User: The target is the MalT-like TPR region domain-containing protein from Hungatella hathewayi.

Target sequence: MSLSNRLIQQYQNSMTTNHSVFREVLKMTEECLTLAEHEFEKKGAVYMSLGNLYVTVEDWKKALEYFKLAKKQFTISNSRYLESAEMAIGIYENY

Starting nanobody, numbered sequentially: QVQLVESGGGLVQPGGSLRLSCAASRSISSFVYAGWYRQAPGKERESVASHYSRGKTEYADSVKGRFTISRDNAKNTVYLQMNSLKPEDTAVYYCTTWAKGAFEPSWGQGTQVTVSS

Modelled complex:
């Protein structure tokens, strides 16, 4: 897990509804996505983080879209995190 | 980091009942998901029962009407009541939980359930 993913996890764990904090974390996360463009495993992890970020603001539709993108990347990389992406999809489909 | 410990498994006759317990090392009140999976020898792990944070439950078709999942937040424990057990229920049963925002679920080490005459 990259340093940027750990920073995203820290913001999510200390979660506030402050709009500027959310947007700053979103921007940082999208930059990590650009940096991970050619590494399926890392790209999948960034998509998982984006999904969790949208969970914090209860945007269930966007969260699901990102978890499905994570699943796609993890399928290609044959990741040990594939099951986690599948579980996240199943969980948040019930919201 | 959440540690999960299952208990309550064992050998039981067909038609019998067991109650599995899953004790969590910290509060489960904020978990978005708790569930039970099982794995029989030579088979893939499968979902058996799921409890979502809004109280919705789901069950595999093979156990519907026989198994009941519940949570006790005060005891930090998830339960699986298994009634009318059949030989095909023989498996290692795993508890799993998902904390809000987690990157992956937490899993217990499993407890063996054997249904045999």
């Amino acid at each position: 897990m990259s340093l940027s993913n750990r920073l995203i996890q820290q913001y999510q764990n200390s979660m506030t509804t402050n709009h500027s904090v959310f947007r700053e974390v979103l921007k940082m996360t999208e930059e990590c996505l650009t940096l991970a463009e050619h590494e399926f495993e890392k790209k999948g992890a960034v998509y998982m983080s984006l999904g969790n970020l949208y969970v914090t603001v209860e945007d269930w539709k966007k969260a699901l879209e990102y978890f499905k993108l994570a699943k796609k990347q993890f399928t290609i990389s044959n990741s040990r995190y594939l099951e986690s992406a599948e579980m996240a999809i199943g969980i948040y489909e019930n919201y | 980091q959440v540690q999960l410990v299952e208990s309550g498994g064992g050998l039981v006759q067909p038609g019998g009942s067991l109650r599995l317990s899953c004790a969590a090392s910290r509060s489960i009140s904020s978990f978005v998901y708790a569930g039970w999976y099982r794995q029989a020898p030579g088979k893939e792990r499968e979902s058996v029962a799921s409890h979502y944070s809004r109280g919705k439950t789901e069950y595999a078709d093979s156990v519907k009407g026989r198994f009941t999942i519940s949570r006790d937040n005060a005891k930090n424990t998830v339960y699986l009541q298994m009634n009318s057990l059949k030989p095909e229920d023989t498996a290692v049963y795993y508890c799993t939980t998902w904390a809000k925002g987690a990157f992956e679920p937490s899993w217990g080490q499993g407890t063996q359930v054997t249904v045999s005459s």

Advisor: Every structure and binding outcome here is computed rather than measured.

User: The first round is Y52→F in CDR2, where tyrosine rests against target I91 and N94. Does predicted binding drop?

Advisor: No, it holds steady. Phenylalanine touches the same residues, suggesting the hydroxyl adds little in this design. The starting nanobody remains the incumbent.

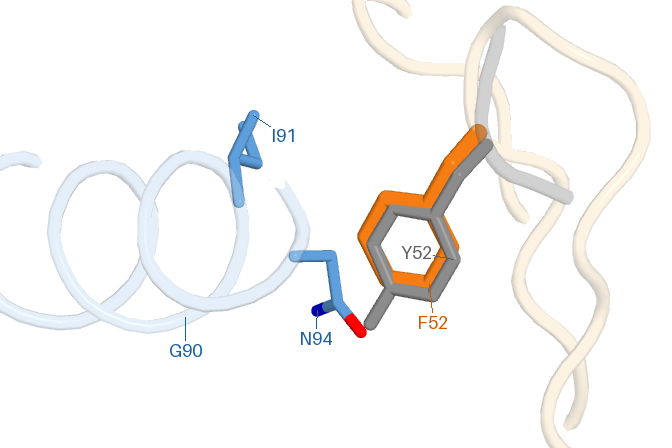
Y52→F near target I91 and N94, with the old side chain gray, the new one orange and target residues blue. Each close-up shows one of several predicted models, with close polar atoms joined by dashes; some don't hold up in repeat predictions, and the text doesn't count them.

User: Does Y52→W, a larger ring against that same pair, improve binding, or is it a liability?

Advisor: Neither; it's predicted to be neutral, so tyrosine stays. Tryptophan keeps both contacts and hydrogen-bonds to the target's I91 backbone, but binder V32 loses touch with I91. Gains and losses may cancel.

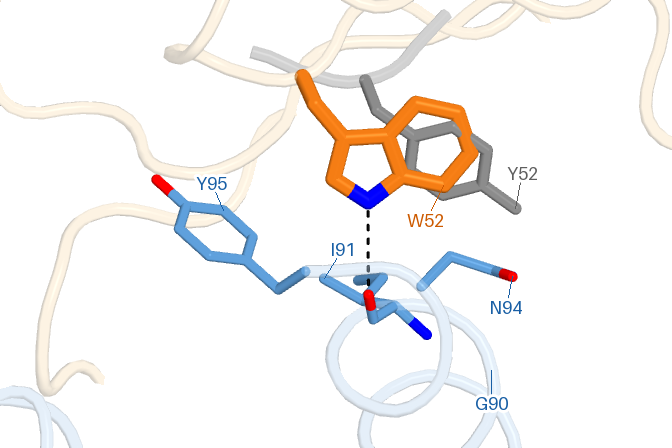
Y52→W near target I91, N94 and Y95.

User: In CDR3, F103 lies against target M1, A45, M48 and Y81. Does F103→W raise, lower or preserve binding?

Advisor: It raises predicted binding and becomes the incumbent. Tryptophan trades target M1 for S49, keeps the others, and forms a backbone hydrogen bond to target S84. The broader ring probably fills this largely hydrophobic patch better, although binder R45 loses its salt bridge to target E83.

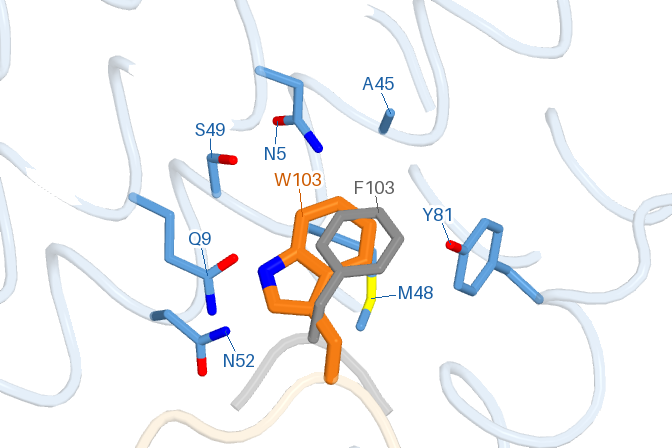
F103→W among target A45, M48, S49 and Y81.

User: W98 in CDR3 covers target S84, M87, A88 and I91. With W98→A, is binding stronger or weaker?

Advisor: Weaker, by prediction, so W98 stays. Alanine only grazes I91, and its methyl group likely leaves much of this helical surface uncovered.

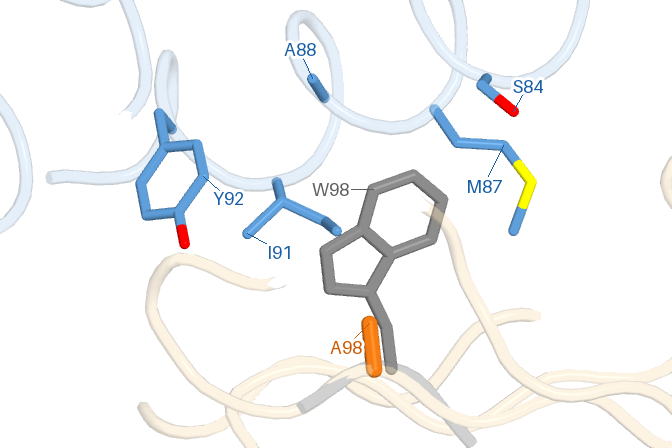
W98→A facing target S84, M87, A88 and I91.

User: S30 in CDR1 has no lasting contact with the target. Judge S30→G: does binding drop?

Advisor: No, computed binding holds steady, and the incumbent stands. Glycine makes no lasting contact either, so this side chain seems to contribute little.

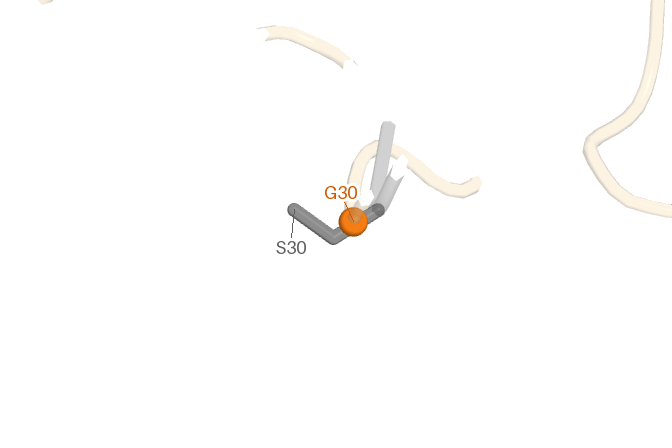
S30→G, with no target residue close enough to show.

User: V32, also in CDR1, nestles against target I91, Y92 and Y95. Is V32→G an improvement or a liability?

Advisor: It's a large predicted liability, so valine stays. The variant has no reliable modelled placement on the target, leaving its contacts unknown. Glycine may both empty a hydrophobic niche and loosen the loop.

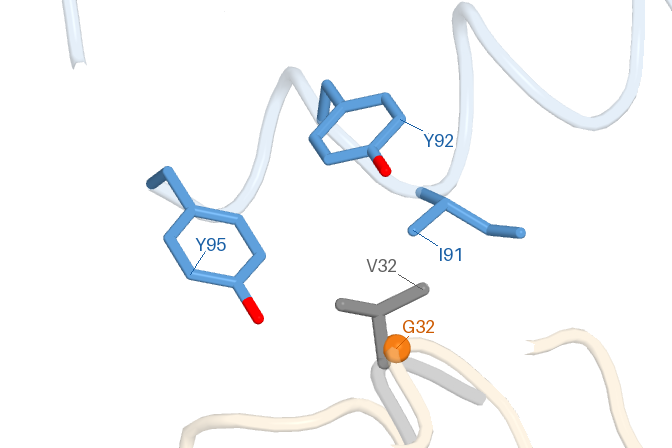
V32→G laid onto the earlier design's pose, near target I91, Y92 and Y95.

User: K100 in CDR3 leans on target V55. Indicate whether K100→G raises, lowers or preserves binding.

Advisor: It lowers predicted binding sharply and is discarded. Glycine loses V55 and merely brushes target Y92, while binder Y33 loses target M87. Lysine's long hydrocarbon stem probably supplies useful packing, and glycine may make CDR3 too flexible.

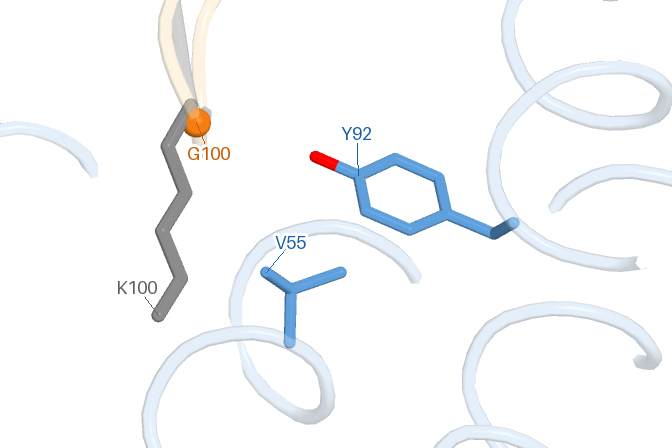
K100→G near target V55 and Y92.

User: Next door, G101 hydrogen-bonds through its backbone to target N52 and Y92. Pick the word for G101→S: stronger or weaker?

Advisor: Neither; the predictions are about equal, and glycine stays. Serine preserves those bonds, touches N52 and adds a hydrogen bond to its backbone. A small side chain apparently fits, though the extra contacts bring no clear benefit.

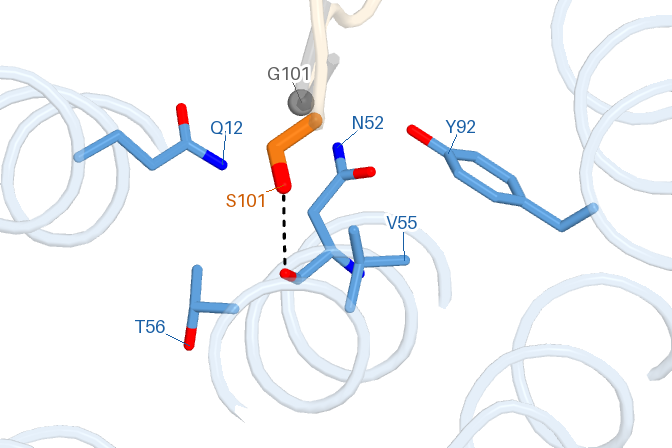
G101→S near target N52, V55 and Y92.

User: Back at W98, which spans target S84, M87, A88 and I91, does binding drop with W98→V?

Advisor: Yes, it's predicted to drop, so tryptophan stays. Of those residues, valine reaches only I91. Together with the alanine result, this suggests that hydrophobicity is insufficient without a broad side chain.

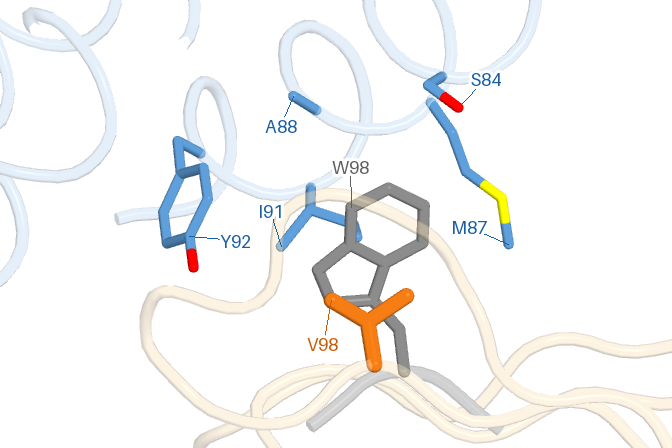
W98→V facing target S84, M87, A88 and I91.

User: S53 in CDR2 touches target Y95 and hydrogen-bonds to it. Does S53→L help binding or hurt it?

Advisor: It improves predicted binding and joins W103 in the new incumbent. Leucine lies against Y95, with a hydrogen bond now coming from its backbone. Binder Y52 also gains contact with Y95 and a hydrogen bond to target N94. A nonpolar side chain plausibly suits the aromatic ring and settles the loop.

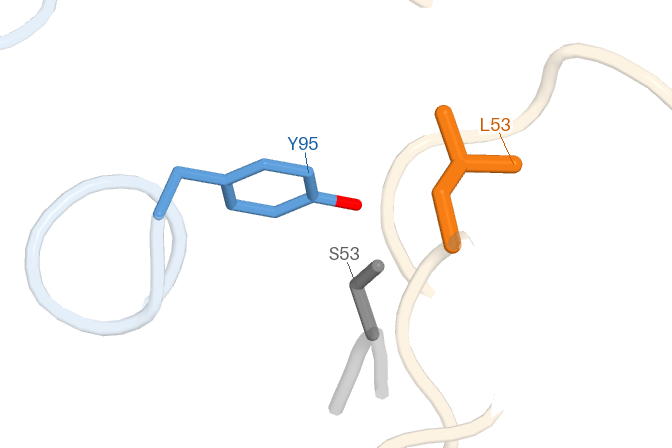
S53→L beside target Y95.

User: With L53 now resting on target Y95, does L53→D raise, lower or preserve binding?

Advisor: It lowers computed binding greatly, so leucine stays. Aspartate still touches and hydrogen-bonds to Y95, but binder V32 loses its backbone bond there and binder Y52 lets go of target N94. Binder K100 gains a salt bridge to target E58 without rescuing the variant. Negative charge is probably costly against this ring.

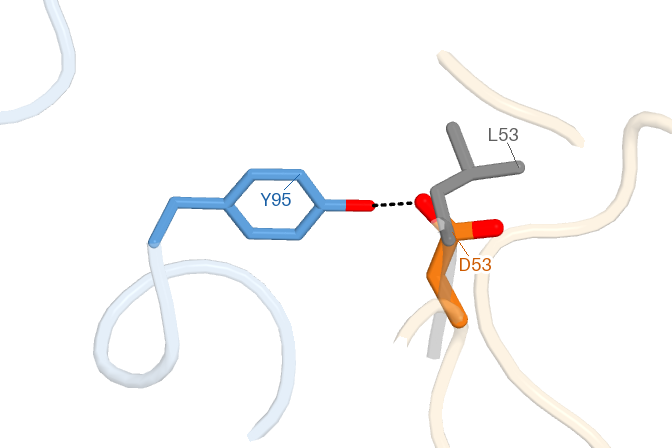
L53→D beside target Y95.

User: Binder Y52 now contacts target I91, N94 and Y95, and hydrogen-bonds to N94. Is binding stronger or weaker with Y52→H?

Advisor: Much weaker, as modelled, so Y52 stays. Histidine touches the same residues but lacks the hydrogen bond, while binder L53 and K56 lose packing against target Y95 and N94, respectively. Phenylalanine was tolerated without a hydroxyl, albeit in the starting design, so histidine's smaller, more polar ring may be the main trouble.

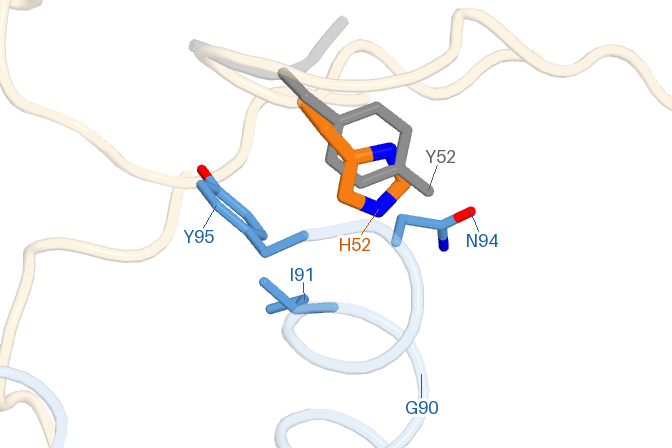
Y52→H near target I91, N94 and Y95.

User: Judge K100→R, replacing the lysine against target V55. Does binding drop?

Advisor: No, it's expected to hold steady, and the incumbent is unchanged. Arginine keeps the V55 contact, presumably because it offers the long stem and positive charge that glycine lacks.

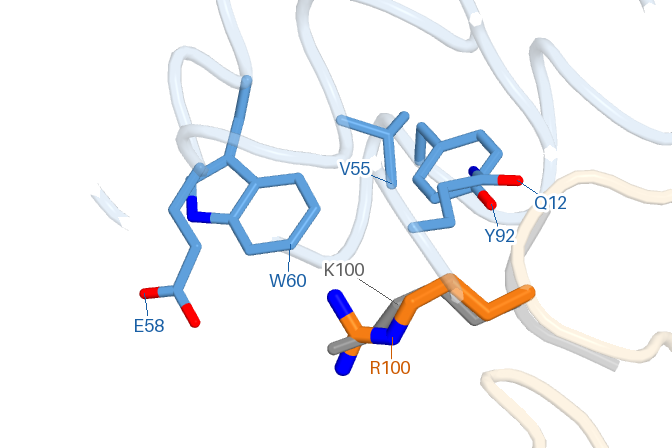
K100→R near target V55, E58 and Y92.

User: In the incumbent, G101's backbone bonds to target N52. Does G101→F improve binding, or is it a liability?

Advisor: It's a predicted liability, so glycine stays. Phenylalanine keeps that bond and even reaches target Q12, V55 and T56, so the contacts don't explain the loss. Since serine fits, a bulky ring may strain the loop.

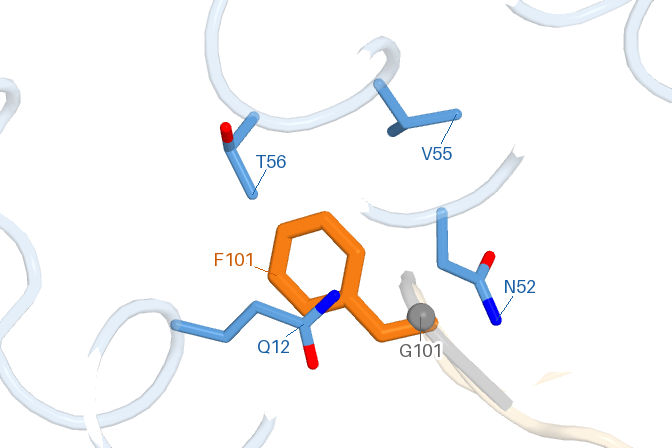
G101→F near target Q12, N52, V55 and T56.

User: R54 in CDR2 has no persistent target contact in the incumbent. Does R54→G raise, lower or preserve binding?

Advisor: It raises predicted binding and is carried forward. Glycine has no persistent contact either, so contacts offer no explanation. Its backbone freedom might help the CDR2 turn adopt a favorable shape.

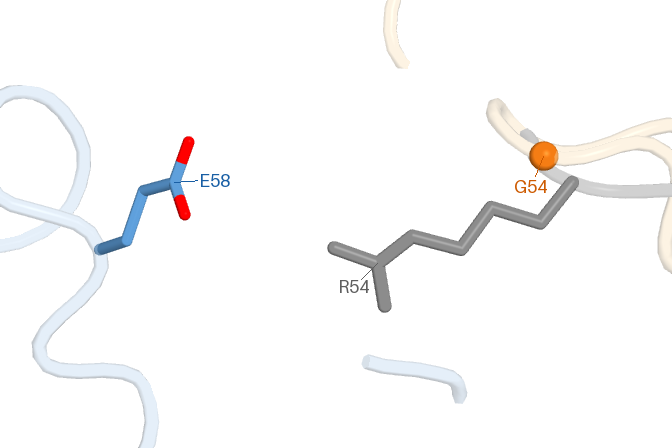
R54→G with target E58 nearby.

User: Y33 in CDR1 sits against target M87 and I91. Stronger or weaker binding with Y33→V?

Advisor: Weaker in the prediction, so tyrosine stays. Valine keeps I91 but misses M87. Binder W98 also loses target S84, and binder W103 loses target N5 and S49, hinting that the ring helps position CDR3.

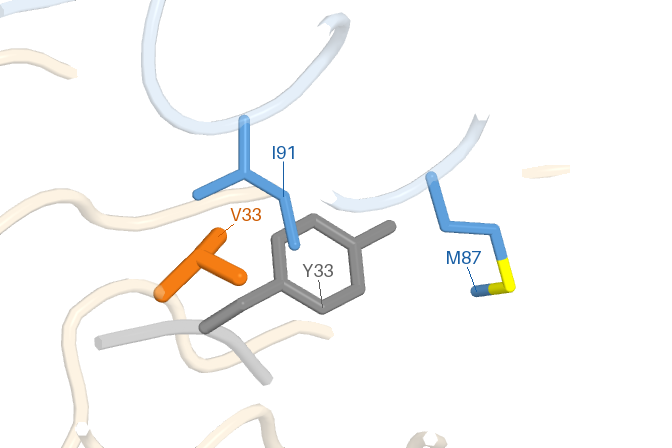
Y33→V near target M87 and I91.

User: Which design is best overall?

Advisor: The one carrying S53→L/R54→G/F103→W. Its predicted binding is far better than the starting nanobody's, with moderate confidence in the modelled interface.

Final sequence: QVQLVESGGGLVQPGGSLRLSCAASRSISSFVYAGWYRQAPGKERESVASHYLGGKTEYADSVKGRFTISRDNAKNTVYLQMNSLKPEDTAVYYCTTWAKGAWEPSWGQGTQVTVSS

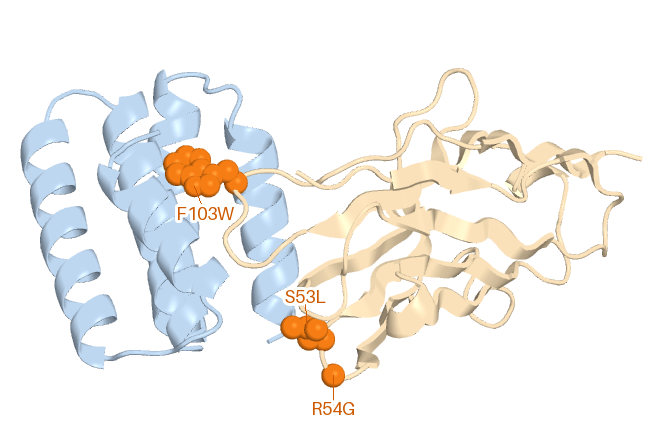
The final complex, with the target pale blue, the binder pale orange and side chains changed from the start as orange spheres.

User: What does this target want from a binder?

Advisor: The predictions favor broad nonpolar coverage of the target stretch from S84 to Y95. Binder W98 and Y33 supply large rings over target M87 and I91, while binder V32 fits against target I91, Y92 and Y95. Binder position 52 favors a large aromatic, and 53 does best with leucine against target Y95, followed by glycine at 54.

In CDR3, the predictions favor tryptophan at 103 against target A45, M48, S49 and Y81, lysine or arginine at 100 against target V55, and a small residue at 101 whose backbone bonds to target N52. Binder K56 also hydrogen-bonds to target N94, and binder E104 forms a salt bridge with target R80, though neither is tested by mutation.

The largest predicted losses come from glycine at binder 32 or 100, histidine at 52 and aspartate at 53. The predictions also disfavor shrinking the rings at 33 and 98 or adding a bulky one at 101.